# Reading a nanobody interface on a Bet v I-type protein, one mutation at a time

The surface in question is a greasy patch with a polar rim: a proline-rich loop, a second loop beside it, and helical stretches along the other side. It belongs to a Bet v I/Major latex protein domain-containing protein from Apioideae, and the binder covering it is a nanobody. No binding measurement stands behind anything here: structures and outcomes alike are computed.

Target sequence: MFGTLSGELEVNAPASALWEVYGSLQLAAIVEKGFTDVLEKIEVVEGDGSVGTVLDIVYRPGVAPFPSYKEKFITIDNEKRIKETLAVEGGYLEMGFDRFFVRLEIIEKDEKSSITRATIEYELKEESAANVSMVSIDALMGIMSIANAHILAKTN

Starting nanobody: QVQLVESGGGLVQAGGSLRLSCAASGRTSSIVAMGWFRQAPGKERDIVAAIYFSGGITYYADSVKGRFTISRDNAKNTVYLQMNSLKPEDTAVYYCNAARGPFLYYEGTSSWGQGTQVTVSS

In silico complex, binder last:
């Protein structure tokens, strides 16, 4: 089973200001402190924020169907302002996902406004098809909302 | 929208038992997890137990393991919390939470009931 989900937010911030955060480890730090309803912590287990960086995403006990998973940065394209990650350990993989992939994009509208877009692409084993319920664009939309609000507060 | 109604709370002596129920109504087909949280006076709302419908995954807080059991009636969109060997420290308002995504408690995709009081006297 294959699937794709996307969501977008409009934000009155320059694309360069958004990308400074989205394209670096700053996003993880902002999300860790702002998404505390769900997250216990986000640890950098390998890398410095460039391609090959691995994060361990650790959830609050009991509020998620698995305690953690690791994602790896596989694309950071500064020209196109695209960041792509792949689940590489735990969580989704243990629940029957052969692939769990996220793309974050910063799309410039004009000099002072942008669109932030999140896309999930996944492959799920047929015997695990009920676990499609674990795929939620709403959580990524919430993450973008938190990050965009933080960036707006800095840029006025 | 999803509405949640808790029931089964009350006053019970230490060592006793209670069974809480949470009935979901409205747009229940999107619910993928339900759980029980509790809040004692002056404290934050803490998770007690959860059930994730896919795979039958359950969670219990350490303080209630072996004493409480969460269960689900799929046909009635109802979850239960069987509470045995109750202690005074179990005294709290118990809240049901239902999630439309993988995360309980999350304001963006979950709903809360009104709560039911459980009081355990020594």
């Amino acid at each position: 089973m294959f699937g794709t989900l996307s969501g977008e937010l409009e934000v009155n911030a320059p694309a360069s200001a958004l990308w400074e955060v989205y394209g670096s480890l700053q996003l993880a730090a902002i999300v860790e402190k702002g998404f505390t309803d769900v997250l216990e912590k986000i640890e950098v287990v390998e890398g410095d924020g460039s391609v090959g960086t691995v994060l361990d995403i650790v959830y609050r006990p009991g509020v998620a169907p698995f305690p953690s998973y690791k994602e790896k940065f596989i694309t950071i394209d500064n020209e196109k302002r695209i960041k792509e990650t792949l689940a590489v350990e735990g969580g989704y993989l243990e629940m029957g996902f052969d692939r769990f992939f996220v793309r974050l994009e910063i799309i410039e509208k004009d000099e002072k406004s942008s669109i932030t877009r999140a896309t999930i692409e996944y492959e799920l084993k047929e015997e695990s098809a009920a676990n499609v319920s674990m795929v939620s664009i709403d959580a990524l939309m919430g993450i973008m909302s938190i990050a965009n609000a933080h960036i707006l507060a800095k840029t006025n | 929208q999803v509405q949640l109604v808790e029931s089964g709370g009350g006053l019970v002596q230490a060592g006793g038992s209670l069974r809480l129920s949470c009935a979901a109504s409205g747009r229940t087909s999107s619910i993928v997890a339900m759980g029980w949280f509790r809040q004692a006076p002056g404290k934050e709302r803490d998770i007690v137990a959860a059930i994730y419908f896919s795979g039958g995954i359950t969670y219990y807080a350490d303080s209630v393991k072996g004493r409480f059991t969460i269960s689900r009636d799929n046909a009635k969109n109802t979850v239960y919390l069987q509470m045995n060997s109750l202690k005074p420290e179990d005294t709290a308002v118990y809240y049901c939470n239902a999630a439309r995504g993988p995360f309980l408690y999350y304001e963006g995709t979950s709903s809360w009931g009104q709560g039911t009081q459980v009081t355990v006297s020594s």

Residues are numbered sequentially along each chain as shown, not by an antibody scheme.

On the target, the proline-rich loop runs from R60 to F66, with F35, D37 and V38 in the neighboring loop. The helical side offers N131, S133, M134 and the acidic D138. In the starting model, the nanobody's CDR2 reaches the proline-rich loop through Y52 and Y59 and the helical side through S54 and I57. CDR3 lies across the middle, with F103 against target V38, Y59, A64 and A139.

## CDR3 and CDR2 across the greasy patch

Round 1 combines S54A, P102M and Y106W. In CDR2, S54 hydrogen bonds to target N131. In CDR3, P102 touches P65 and M134, while Y106 lies against F35 and V38. The way I see it, S54A + P102M + Y106W is a predicted gain for binding, and all three mutations carry forward. A54 now rests on A130 and N131, M102 reaches Y59, P65, F66 and Y92, and W106 adds D138 and A139. The larger apolar side chains at 102 and 106 probably suit this greasy surface, though the three effects can't be separated.

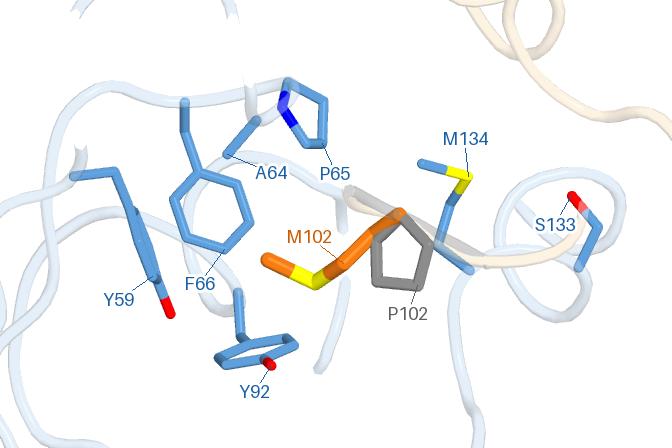
P102M, with the old side chain in gray, the new one in orange and target residues including Y59, P65, F66 and Y92 in blue. Throughout, dashed lines are the polar contacts of just the one model drawn; the text goes by what most predictions agree on, which may be fewer bonds.

Round 2 tries V32T, Y52M and T109H. V32, in CDR1, sits against target S133. Y52 hydrogen bonds through its side chain to the backbone of G62, V63 and A64, and also covers A64 and P65. T109, late in CDR3, touches D138. The V32T + Y52M + T109H variant is predicted to bind far more weakly than the best design so far, which stays unchanged. The model offers no dependable placement for the new side chains. Methionine can't make tyrosine's side-chain hydrogen bonds, which may contribute.

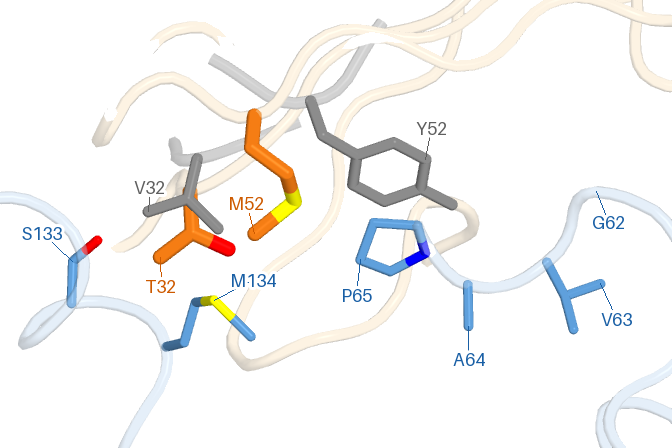
Y52M and V32T, with target residues G62, V63, A64, P65, S133 and M134.

## The proline-rich loop and the acidic rim

Round 3 pairs Y52F with G101N. Y52 has the loop contacts just described; G101, in CDR3, has no steady contact with the target. Y52F + G101N on the target: a probable severe impairment, by prediction, so neither mutation is kept. The modelled pose is too uncertain to read new contacts from. Phenylalanine keeps the aromatic ring but loses the hydroxyl, a possible cost that this pair alone can't confirm.

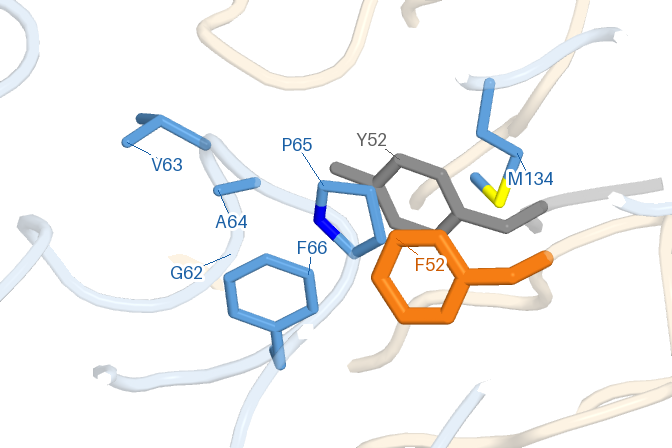
Y52F, beside target residues G62, V63, A64, P65, F66 and M134.

Round 4 brings Y59D, M102F and Y105E. The binder's own Y59, in CDR2, covers target P61 and G62. M102 spans target Y59, P65, F66 and Y92, and Y105 leans on D37. The way I see it, Y59D + M102F + Y105E is a large predicted loss for binding, and the best design so far stands. No new contacts can be trusted. Placing a negative charge at 105, near the acidic D37, is a plausible part of the problem.

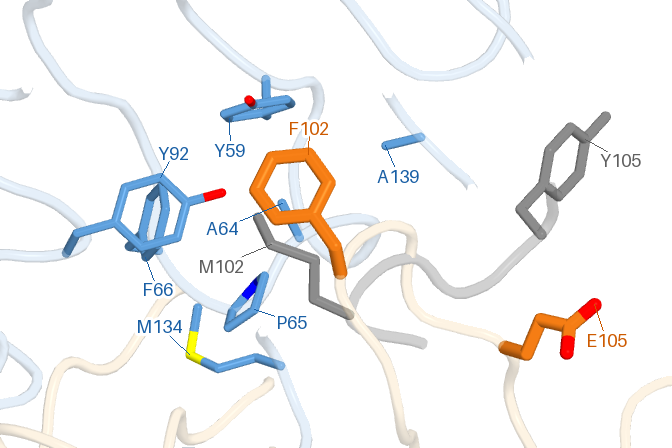
M102F and Y105E, with target residues including Y59, P65, F66, Y92 and M134.

Round 5 joins Y52F and G101N with E107K. Y52 still hydrogen bonds to the loop backbone, while G101 and E107, both in CDR3, have no steady target contact. The Y52F + G101N + E107K variant is predicted to bind more strongly than the best design so far, and all three mutations are carried forward. F52 keeps V63, A64 and P65 covered, N101 lightly brushes S136 and D138, and K107 comes just within reach of D37. Against the same parent, Y52F + G101N without E107K is predicted far worse, so the lysine makes the difference in this background. Its positive charge near D37 is the likely reason.

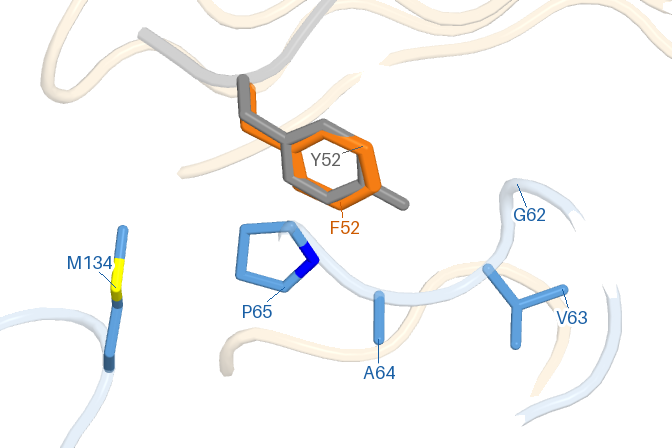
Y52F, with target residues G62, V63, A64, P65 and M134.

## The helical side and the central pocket

Round 6 changes three CDR2 residues: A50L, A54Q and I57L. A50 only grazes target G62, A54 rests on A130 and N131, and I57 sits against M95. A50L + A54Q + I57L on the target: a probable large impairment, as computed, and nothing is kept. The new arrangement is unresolved. Two of the three side chains grow, so crowding is a reasonable suspicion.

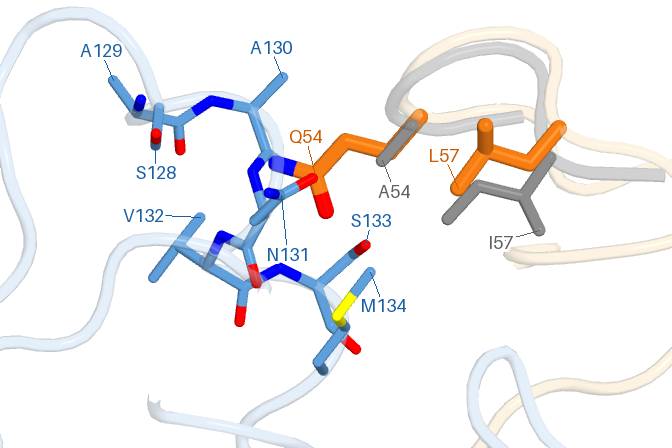
A54Q and I57L laid onto the earlier design's pose, near target A130, N131, S133 and M134.

Round 7 takes A54L, F103P and Y105F. A54 lies on A130 and N131. F103, at the center of CDR3, touches V38, Y59, A64 and A139, and Y105 covers D37 and R60. The way I see it, A54L + F103P + Y105F is a heavy predicted loss for binding; the best design so far remains. The model doesn't settle on contacts for the replacements. Proline lacks the aromatic ring that F103 brings to the pocket, a likely contributor.

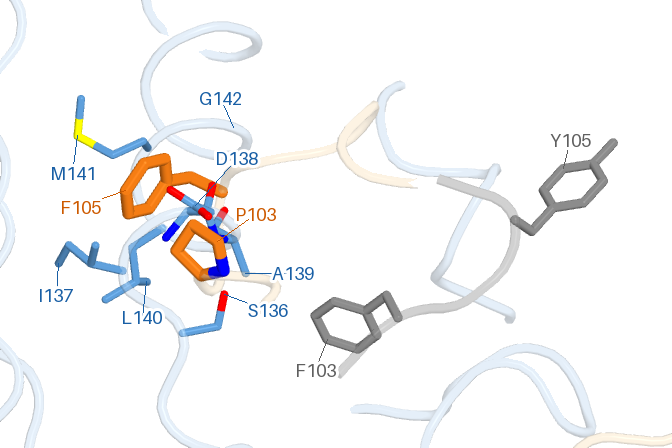
Y105F and F103P laid onto the earlier design's pose, near target S136, D138, A139 and G142.

Round 8 tests V32S, F52G and F103Q. V32 touches S133, F52 covers V63, A64 and P65, and F103 fills the central pocket. The V32S + F52G + F103Q variant is predicted to bind much more weakly than the best design so far, and none of its mutations advances. Its pose can't be read with confidence. All three changes remove apolar surface, which probably hurts on so greasy a patch.

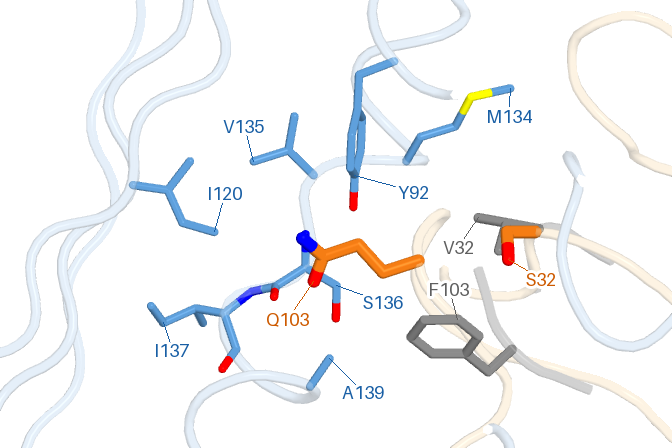
F103Q and V32S laid onto the earlier design's pose, with target residues including Y92, M134, S136 and A139.

Round 9 comprises V32T, F52L and K107E. V32 and F52 have the contacts just listed, and K107 sits at the edge of D37's reach. V32T + F52L + K107E on the target: a probable steep impairment in the prediction, and all three are dropped. No reliable new contacts emerge. Restoring a negative charge at 107, near D37, is a likely handicap, consistent with round 5.

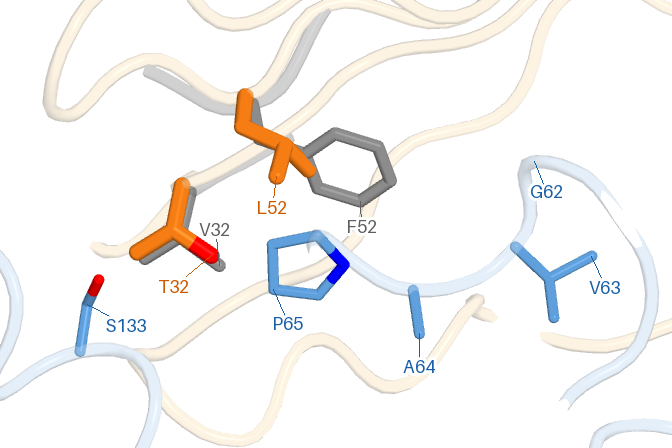
F52L and V32T laid onto the earlier design's pose, with target residues G62, V63, A64, P65 and S133.

Round 10 alters neighbors in CDR2, A54N and G55D. A54 rests on A130 and N131, and G55 skims N131. The way I see it, A54N + G55D is a large predicted loss for binding, so the parent is retained. Yet the modelled N54 gains hydrogen bonds to the backbone of A130 and to S133 while still touching N131. D55 skims N131 as glycine did, and M102 loses M134. These contacts don't explain so large a drop.

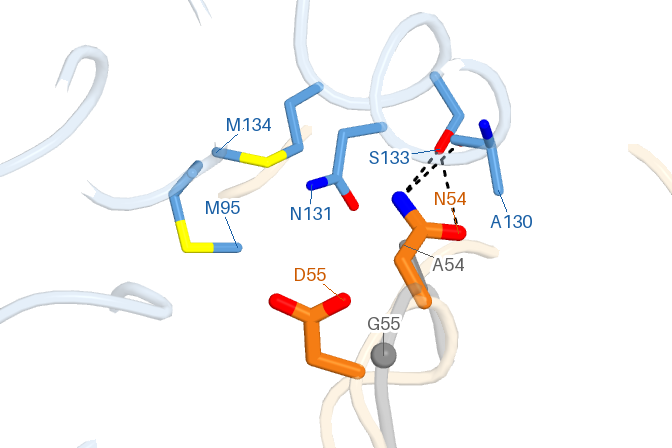
A54N and G55D, with target residues M95, A130, N131, S133 and M134.

Round 11 sets I57L beside N101F. I57 touches M95 from CDR2; N101 brushes S136 and D138 from CDR3. The I57L + N101F variant is predicted to bind far less strongly than the best design so far, which is unchanged. The new side chains have no trustworthy positions. Phenylalanine gives up asparagine's polarity beside acidic D138, one possible cause.

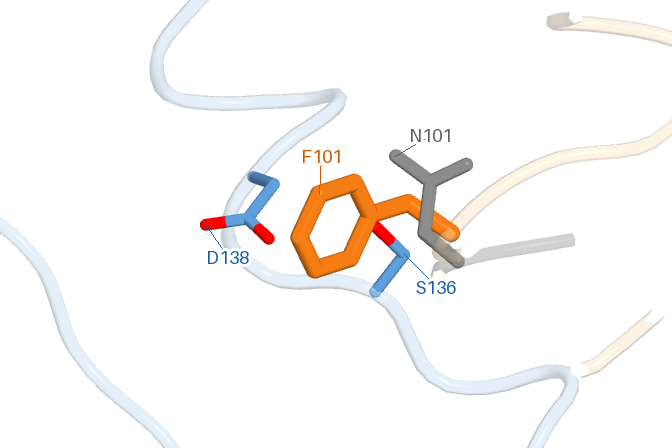
N101F laid onto the earlier design's pose, with target residues S136 and D138.

## Both sides of the central pocket

Round 12 combines Y59R and F103I. The binder's Y59 lies on target P61 and G62, while F103 reaches V38, Y59, A64 and A139. Y59R + F103I on the target: a probable marked impairment, by computation, and neither is adopted. R59 still covers G62 and hydrogen bonds to the backbone of P65. Elsewhere, binder D46 gains a salt bridge with R60. But I103 keeps only V38 and Y59, perhaps because it is smaller than phenylalanine and lacks its ring.

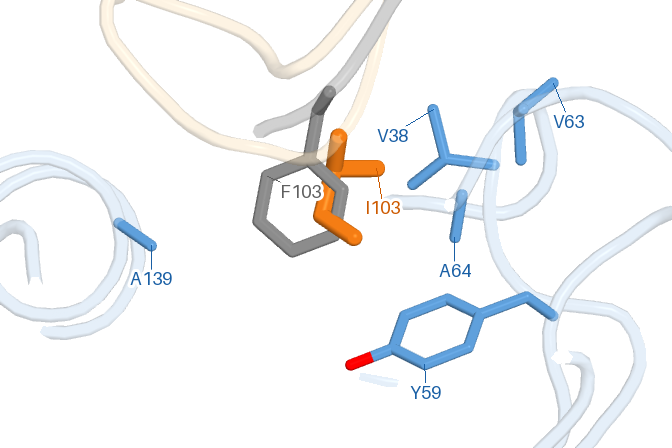
F103I, with target residues V38, Y59, V63, A64 and A139.

Round 13 includes F52L, G55A and R100K. F52 covers V63, A64 and P65, G55 skims N131, and R100, in CDR3, has no steady target contact. The way I see it, F52L + G55A + R100K is a big predicted loss for binding, and no mutation is kept. The model leaves the new contacts undefined. Leucine is apolar but not aromatic, so the lost ring may matter.

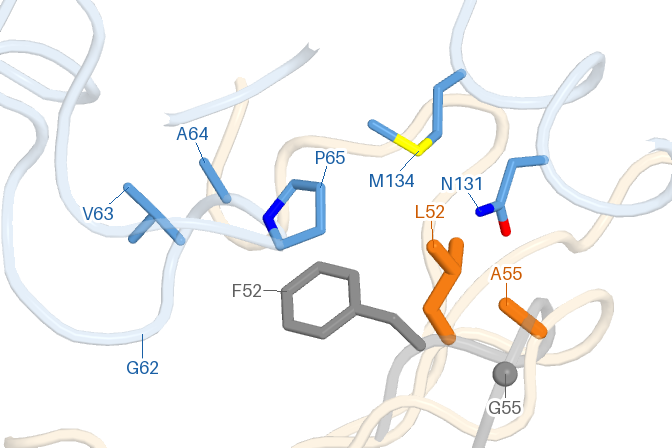
F52L and G55A, with target residues G62, V63, A64, P65, N131 and M134.

Round 14 shortens two side chains, A54G and L104V. A54 rests on A130 and N131; L104, in CDR3, covers V63 and shares a backbone-to-backbone hydrogen bond with it. The A54G + L104V variant is predicted to bind far more weakly than the best design so far, so both are set aside. G54 only skims the helical side, and V104 keeps the backbone bond but no longer covers V63. Lost apolar bulk is the simplest inference.

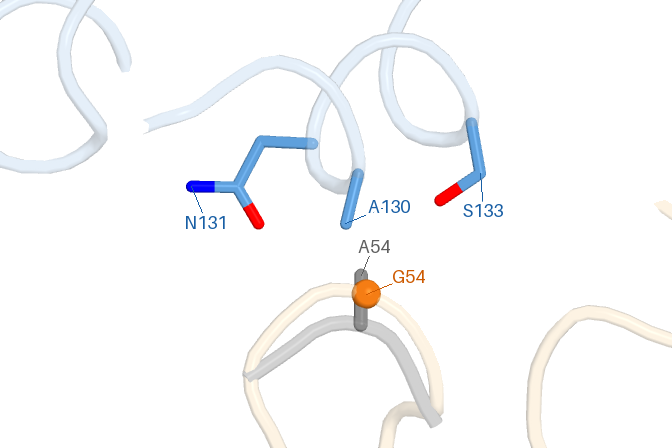
A54G, with target residues A130, N131 and S133.

Round 15 introduces V32Q, A54E and I57N. V32 touches S133, A54 touches A130 and N131, and I57 touches M95. V32Q + A54E + I57N on the target: a probable strong impairment, again only modelled, and the parent stays. Q32 hydrogen bonds to the backbone of S133, and N57 to that of P65, but E54 loses N131 and N57 loses M95. The new polar bonds may not repay the lost apolar contact.

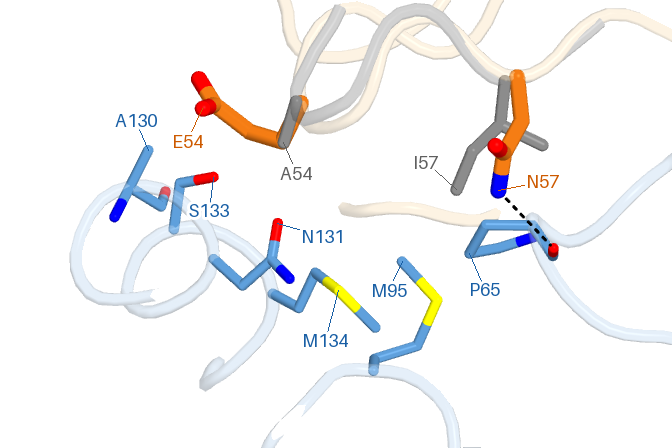
A54E and I57N, with target residues P65, M95, A130, N131, S133 and M134.

Round 16 exchanges CDR3 neighbors, M102F and F103Y. M102 covers Y59, P65, F66 and M134; F103 fills the central pocket. The way I see it, M102F + F103Y is a large predicted loss for binding, and neither goes forward. F102 touches A64, P65, F66 and Y92, and Y103 keeps every F103 contact while adding a hydrogen bond to target Y59. V32, A54 and Y105 each lose a contact elsewhere, but the contacts alone don't account for the size of the drop.

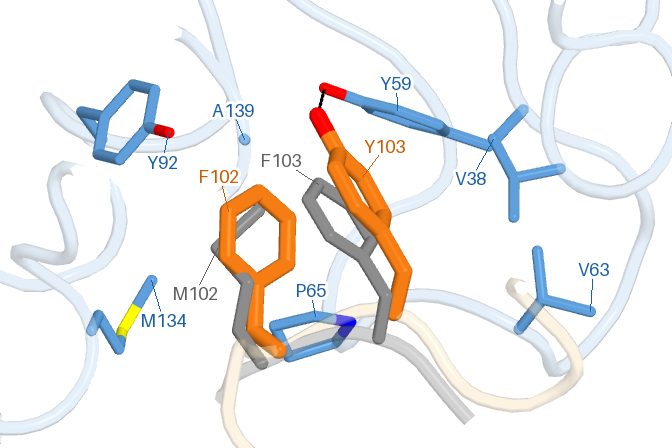
M102F and F103Y, with target residues including V38, Y59, P65, Y92, M134 and A139.

Round 17 tries W106Y and T109H, both in CDR3. W106 spreads over F35, D37, V38, D138, A139 and G142, while T109 touches D138. The W106Y + T109H variant is predicted to bind more strongly than the best design so far, and both mutations are carried forward. Y106 keeps F35, V38 and D138 and hydrogen bonds to D138's backbone. H109 hydrogen bonds to D138 as well as touching it, and K107's backbone now bonds to D37. Added polar contact near D138 is a likely benefit, shared between the two changes.

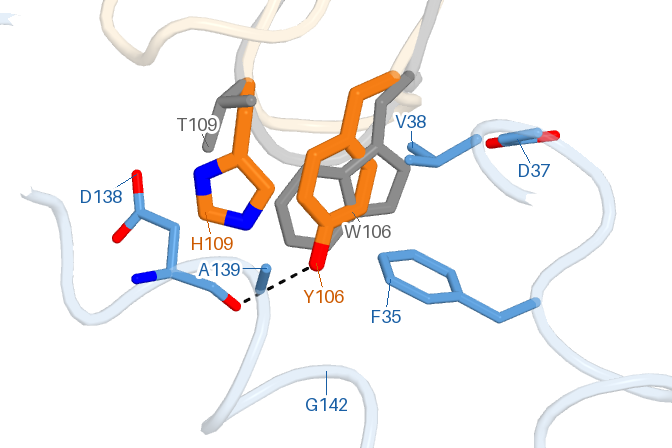
W106Y and T109H, with target residues F35, D37, V38, D138, A139 and G142.

The product of round 17 is the overall best, predicted to bind far better than the starting nanobody.

Final nanobody: QVQLVESGGGLVQAGGSLRLSCAASGRTSSIVAMGWFRQAPGKERDIVAAIFFAGGITYYADSVKGRFTISRDNAKNTVYLQMNSLKPEDTAVYYCNAARNMFLYYKGHSSWGQGTQVTVSS

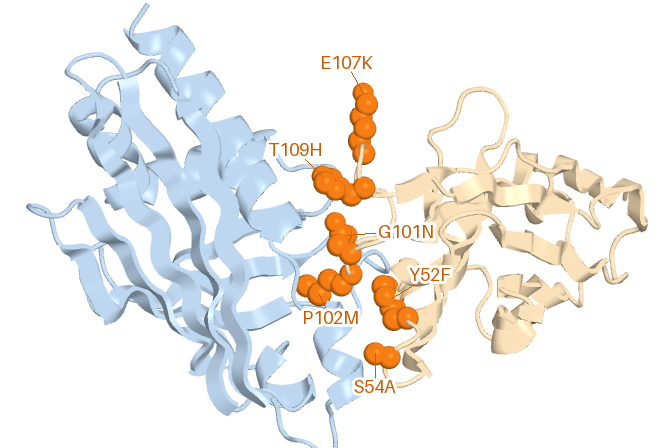
The whole final complex, with the target in pale blue, the binder in pale orange and side chains that differ from the start as orange spheres.

## What this target wants from a binder

The predictions favor an apolar, largely aromatic core with polar groups at its acidic edge. F103 is the central anchor: proline, glutamine, isoleucine and tyrosine there all appear in losing combinations. At 52, phenylalanine works alongside K107, while methionine, leucine and glycine come with losses. M102 suits the P65, F66 and M134 surface, and phenylalanine there fares poorly in both combinations tried. L104 and the binder's Y59 also look worth keeping.

Toward the helical side, small, apolar A54 is favored over the larger, polar or glycine replacements tried, with V32 and I57 beside it. Most of these changes came in groups, so their individual costs remain uncertain.

Near D37 and D138, the predictions favor positive or hydrogen-bonding groups: K107 has the clearest support, with Y106 and H109 supported as a pair. Avoid adding negative charge near D37, and don't count on a new hydrogen bond to make up for lost apolar contact.